# Minibinder design review: MoaD/ThiS family protein

The target was a MoaD/ThiS family protein from a Candidatus Bathyarchaeota archaeon.

Target sequence: MEVKVRLFARLREIAGSREVSIEVGDGSTVEDVVEKLSERFGGEFRRYLEENLREERLYLVLNGVGIDRSRASTTSVRDGDILAIIPPIGGG

Starting binder sequence: DEPNYTVLQLIDFLENNTVEELLGEDGSEEMILKILKGAASSISESRLISIIAVVIKDDNDDLTEEEAIEVAKRLISLYKEKYPDQ

Structure prediction before any mutation:
Amino acid sequence: MEVKVRLFARLREIAGSREVSIEVGDGSTVEDVVEKLSERFGGEFRRYLEENLREERLYLVLNGVGIDRSRASTTSVRDGDILAIIPPIGGG
Amino acid sequence: DEPNYTVLQLIDFLENNTVEELLGEDGSEEMILKILKGAASSISESRLISIIAVVIKDDNDDLTEEEAIEVAKRLISLYKEKYPDQ
């Protein structure tokens, strides 16, 4: 199944795209999508994503509903879902 | 009677309108203020300001981050003026 990930700010800049499609298997979660995204881009993208996720600075939105970081491993995704990953404003 | 808007609807609307339209005085701002009312029921004000500023900055390269934050704060101020019981 395919999940569209919408990228903003530094993530958009590093990836060079406003959105990407991530393919995951049946029964996948938001955490699985984020991991696939991290693997796809690696490098600076992965480090930025992982650091800001660890520090709870990213706002995750699945189909318009905010997902607490603690629920990412238990929140299932479906084909055609839209996940927005929104970094904080500021700093530069 | 008031629609419950989501963060995705907020993002989409911000991406499809100019700052002038979002801050307009001729009724062009009516829809964004209704969307903000819906989103504010589920998201803190500081989170809303950050989201709005991120989206505005991404689509307006000529604005500084500080200017984008000021646009977001202005929208929140207008929302509070229109819906003061919130």

All structures and outcomes here were computed rather than measured, with each effect judged by comparing predicted interfaces.

## E to K at position 65

Mutating the binder's E to K at position 65, in helix 5, lowered predicted affinity relative to the starting design, which remained the baseline. E65 had rested against target I89 and G90 and hydrogen-bonded to the backbone of G92, at the end of the target's C-terminal tail. K65 kept only the I89 contact.

The binder also shifted, bringing its M31 and K34 onto the target while helix 1 lost contacts with target V61, F8 and R6. A long, positive side chain may be a poor fit beside the tail.

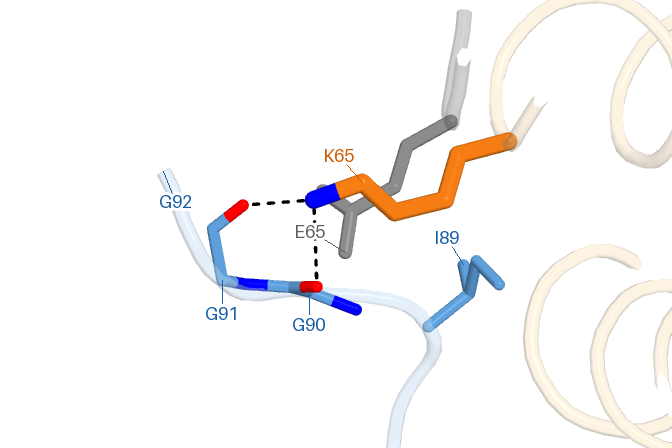
E to K at position 65, with the old side chain in gray, the new one in orange, and target I89, G90, G91 and G92 in blue. In every panel, a dashed line is a polar contact in that particular model; the text counts only contacts that most of the models share.

## K to R at position 37

Changing K to R at position 37 left computed binding about level, and the mutation was not kept. Neither side chain made a lasting contact with the target from this site in helix 3, and the swap preserved the positive charge.

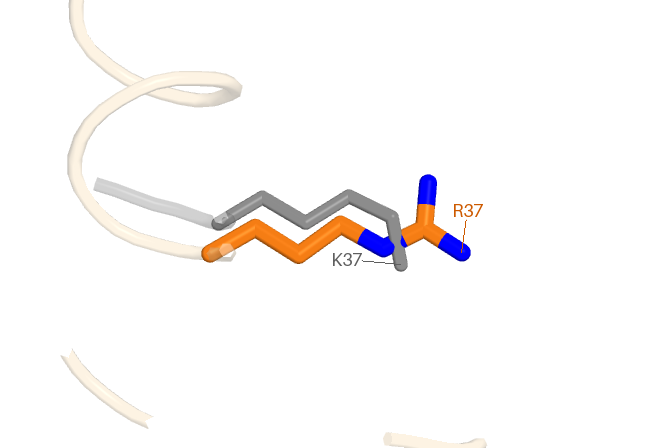
K to R at position 37, with no target residue near enough to draw.

## V to N at position 7

The variant with V to N at position 7 came out behind in the prediction and was dropped. V7, in helix 1, had packed against target V61 while its backbone hydrogen-bonded to that of target G64. N7 held neither contact, the binder moved, and the salt bridges from binder D12 to target R6 and from binder E15 to target R18 disappeared. A polar amide probably could not replace the hydrophobic packing that kept the two backbones aligned.

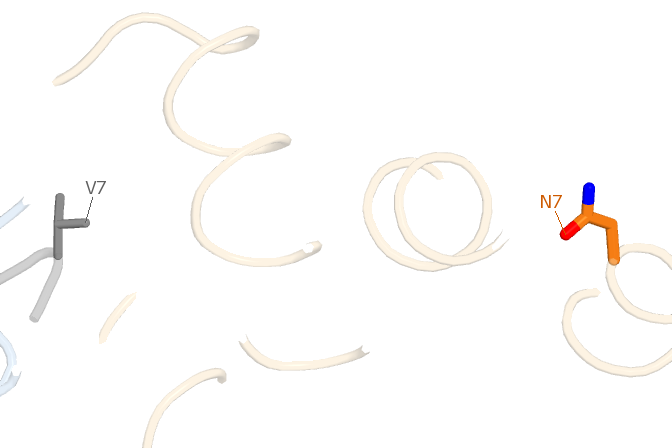
V to N at position 7, with the old binder superimposed on the new pose and no target residue in drawing range.

## I to T at position 11 and D to N at position 12

Predicted affinity decreased when I to T at position 11 was combined with D to N at position 12, so the baseline stood. Both helix 1 positions kept their partners. T11 still touched target F8, but with a smaller, more polar side chain, and N12 made a neutral hydrogen bond to target R6 in place of a salt bridge.

A new contact between binder Y5 and target N63 evidently did not compensate. Either mutation, or both, could have caused the decline.

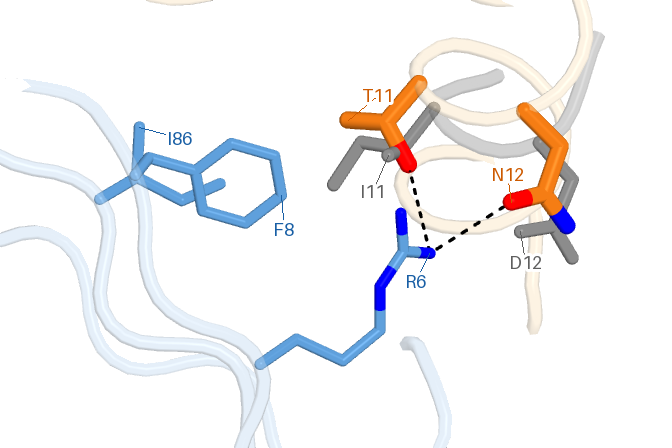
I to T at position 11 and D to N at position 12, with target R6, F8 and I86.

## S to N at position 50

With S to N at position 50, predicted affinity increased, and this variant became the baseline. S50, in helix 4, had hydrogen-bonded to the backbone of target I89. N50 bonded to the backbone at both P87 and I89 and lay against target P88, while binder K57 gained a contact with target I89.

The target's tail is rich in proline and glycine, so the polar groups it offers belong to its backbone. The longer asparagine, with both a donor and an acceptor in its amide, probably reached them better than serine did.

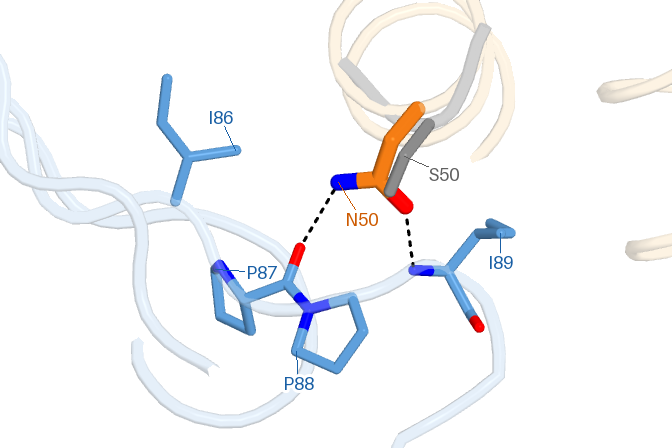
S to N at position 50, beside target I86, P87, P88 and I89.

## D to S at position 1 and E to A at position 70

The pair of D to S at position 1 and E to A at position 70 came out ahead in the prediction, and both were carried forward. Neither the binder's N-terminal residue nor position 70 in helix 5 engaged the target consistently, before or after. Both mutations removed a negative charge, but the contacts did not explain the gain, and neither was tested alone.

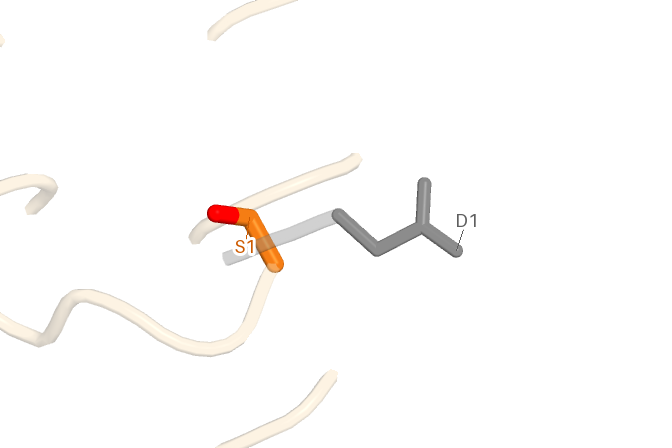
D to S at position 1, with the old binder overlaid on the new pose and no target residue close enough to show.

## D to Y at position 58

Computed binding went down sharply with D to Y at position 58, and the aspartate was retained. In the baseline, this helix 4 residue touched target F8 and R12, hydrogen-bonded to the backbone of A9, and held R12 through a salt bridge and a backbone hydrogen bond. Y58 merely leaned on target A9 and E13.

Binder E15 and D59 picked up salt bridges to target R12 without rescuing the variant. This suggested that the site needed a compact carboxylate in exactly that place, a role that a bulky, neutral ring could not fill.

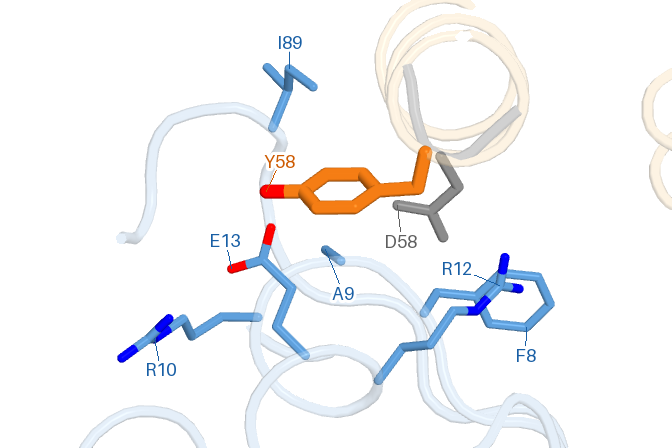
D to Y at position 58, among target F8, A9, R10, R12, E13 and I89.

## I to V at position 43

The mutation of I to V at position 43 made no appreciable difference to predicted affinity and was not adopted. Both versions of this loop residue only grazed target Y59, so the missing methyl group probably had little packing to contribute.

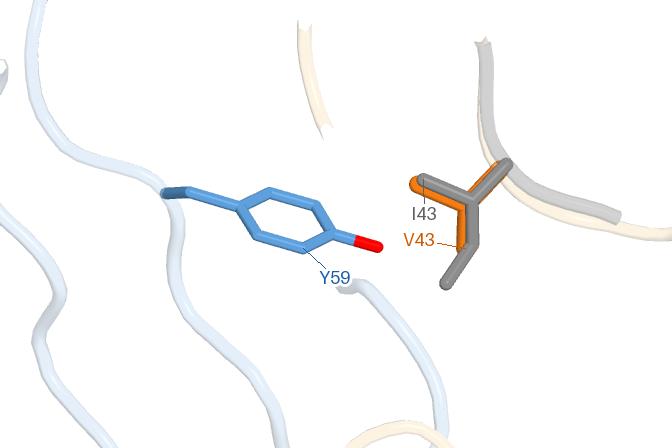
I to V at position 43, near target Y59.

## N to M at position 50

Changing N to M at position 50 made the design far less likely to bind, by the model, and N50 stayed. The hydrogen bonds to the backbone of target P87 and I89 were lost, along with the packing against P88, leaving M50 just brushing I89. Methionine lacks the hydrogen-bond donor that serine and asparagine both carry, so the position appeared to reward polar contact with the tail over hydrophobic bulk.

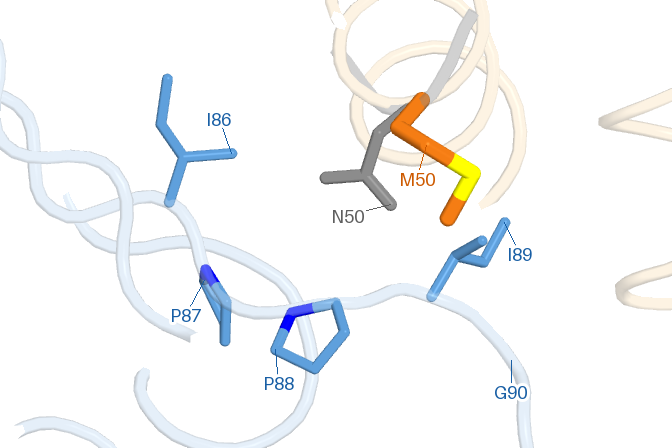
N to M at position 50, alongside target I86 through G90.

## D to G at position 12 and I to E at position 51

Predicted affinity was much lower for the variant with D to G at position 12 and I to E at position 51, which was discarded. In the baseline, D12 formed a salt bridge with target R6, and I51 in helix 4 sat against target Y59 and I86.

The model could not place this variant reliably, so its contacts could not be read. Glycine would remove the charge pair and might loosen helix 1, while glutamate would put a charge against a hydrophobic surface. Their separate costs remained unknown.

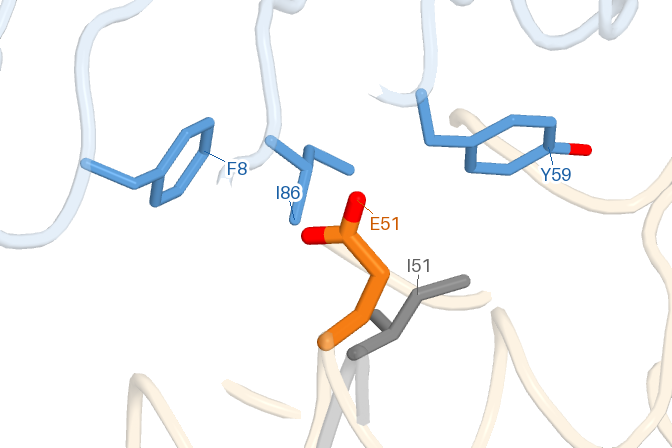
I to E at position 51, with the variant superimposed on the earlier design's pose beside target F8, Y59 and I86.

## T to N at position 6 and S to K at position 42

Computed binding went up with T to N at position 6 and S to K at position 42, and both entered the baseline. N6, in the loop before helix 1, settled against target G64. T6 had made that contact in the starting design but no longer held it steadily in the preceding baseline.

Position 42, in helix 3, had no stable target partner as either residue. The regained contact was a plausible contributor, but the gain could only be assigned to the pair.

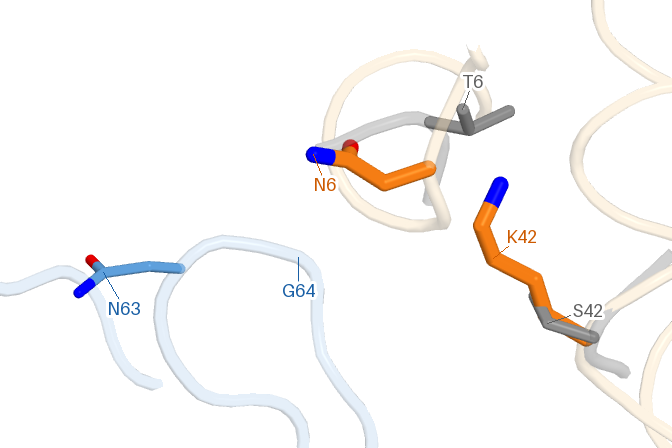
T to N at position 6 and S to K at position 42, with target N63 and G64.

## V to I at position 7 and L to K at position 8

The variant carrying V to I at position 7 and L to K at position 8 came out far behind in the prediction and was set aside. V7 had engaged target V61 and G64, and L8 had packed against target I82. Neither replacement held on to the target.

The losses spread to the neighbors, as binder N6, I11 and D12 parted from target G64, F8 and R6, respectively, although binder D58 gained a backbone hydrogen bond to target R18. Isoleucine may have crowded a snug site, lysine may have been unwelcome beside hydrophobic I82, or both.

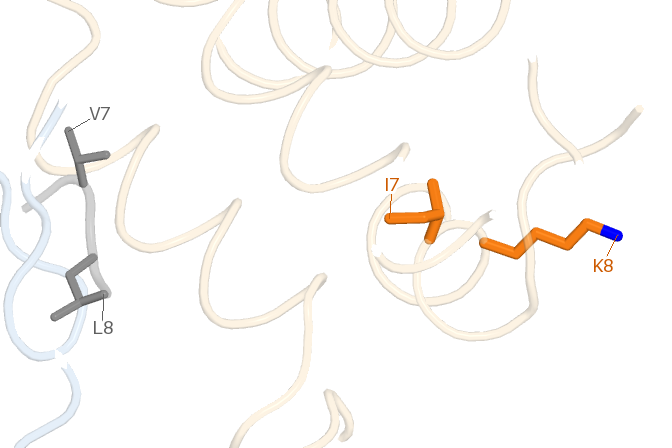
V to I at position 7 and L to K at position 8, with the old binder aligned to the new pose and no target residue within drawing distance.

## E to Q at position 29 and T to S at position 64

Together, E to Q at position 29 and T to S at position 64 decreased predicted affinity greatly, and neither was kept. These sites, in helix 3 and a loop, had no persistent target contact in either design. Yet the binder repositioned, and its N6 and V7 lost their hold around target G64 and V61. New contacts joined binder M31, N50 and D58 to target F8, I89 and R18, respectively. The contacts did not reveal why such mild mutations moved the binder.

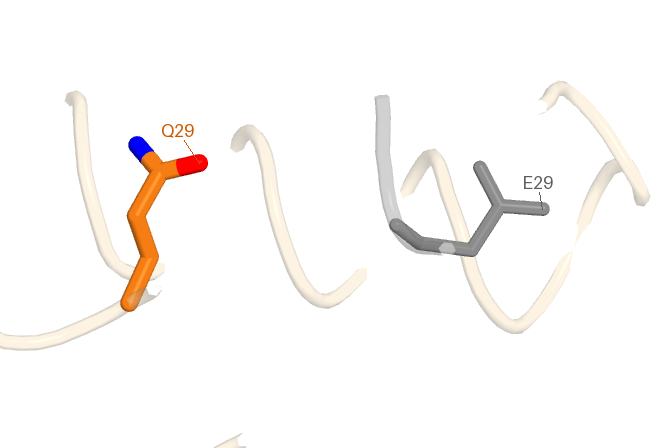
E to Q at position 29, with the old binder placed over the new pose and no target residue near enough to appear.

## E to N at position 65

Predicted affinity was essentially unchanged by E to N at position 65, so the baseline kept its glutamate. E65 touched target I89 and G90 in this baseline, whereas N65 touched only I89. Neither the negative charge nor the G90 contact seemed necessary.

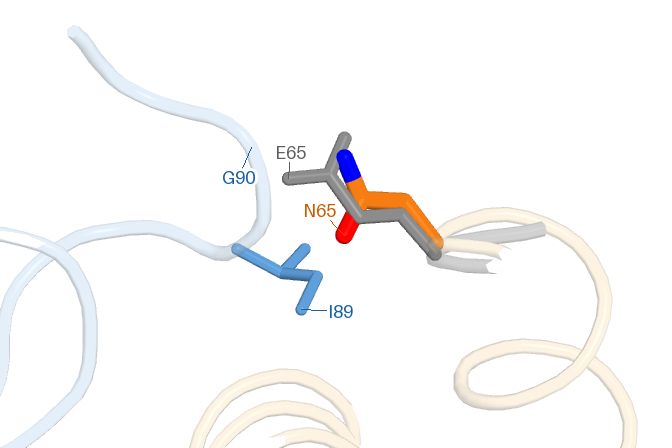
E to N at position 65, next to target I89 and G90.

## E to N at position 15

The variant with E to N at position 15 came out roughly even with the baseline in the prediction and was not taken forward. At this helix 1 site, a salt bridge to target R6 became a hydrogen bond, and binder D58 gained a backbone hydrogen bond to target R18. The charge may have been dispensable because binder D12 still paired with R6.

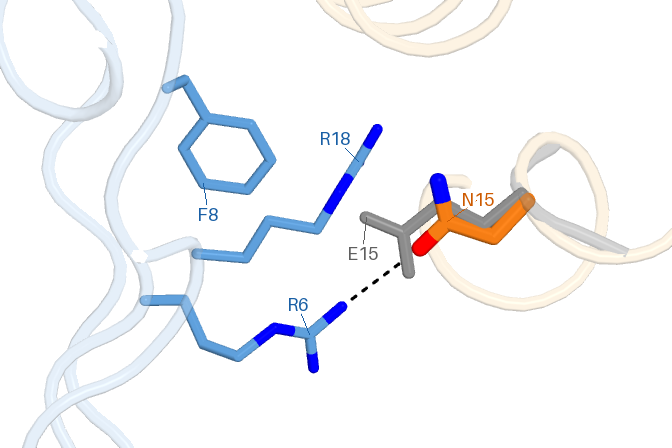
E to N at position 15, with target R6, F8 and R18.

## E to D at position 65

Computed binding held about steady with E to D at position 65, leaving the baseline as it was. The shorter D65 kept target I89 and gave up G90, as asparagine and lysine had. Since only lysine lowered predicted affinity, its positive charge or length was a likelier cause than the missing G90 contact, though it had been tested on an earlier baseline.

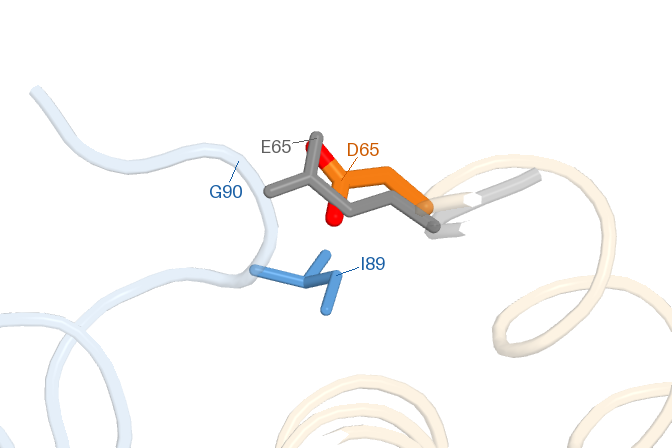
E to D at position 65, beside target I89 and G90.

## The final design and what the predictions favored

Final binder sequence: SEPNYNVLQLIDFLENNTVEELLGEDGSEEMILKILKGAASKISESRLINIIAVVIKDDNDDLTEEEAIAVAKRLISLYKEKYPDQ

The best design combined D to S at position 1, T to N at position 6, S to K at position 42, S to N at position 50 and E to A at position 70. Its predicted affinity was far higher than the starting design's, and its interface was modelled with confidence.

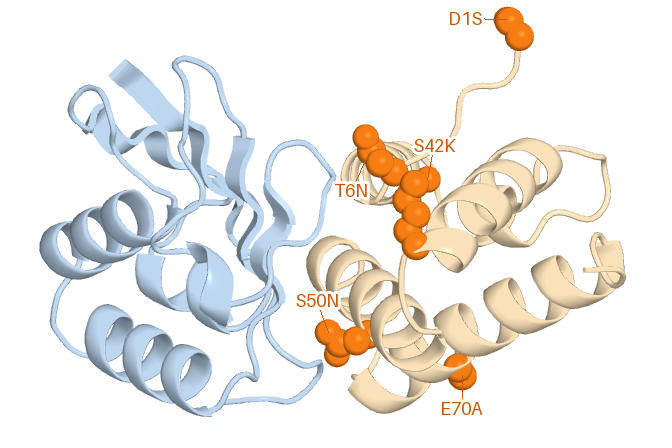
The final complex, with the target in pale blue, the binder in pale orange, and side chains that differ from the start as orange spheres.

Binder helices 1 and 4 carried most of the interface. On helix 4, the predictions favored asparagine at position 50, bonding to the backbone of the target's tail, and aspartate at position 58, engaging target A9 and R12. Larger, less polar replacements were very costly at both. Around them, binder I51, A53, V54 and V55 covered the hydrophobic surface of target F8, Y59, I86 and I89, although none was mutated alone.

On helix 1, the predictions favored valine at position 7, against target V61 and G64. Paired mutations gave less direct support for hydrophobic L8 and I11 facing target I82 and F8, acidic D12 facing target R6, and N6 in the adjoining loop.

Binder positions 15, 37, 43 and 65 tolerated modest substitutions. The predictions argued against lysine at position 65, against polar or charged residues in the hydrophobic contacts, and against changes that pulled helix 1 off the target, a loss shared by several variants with lower computed binding.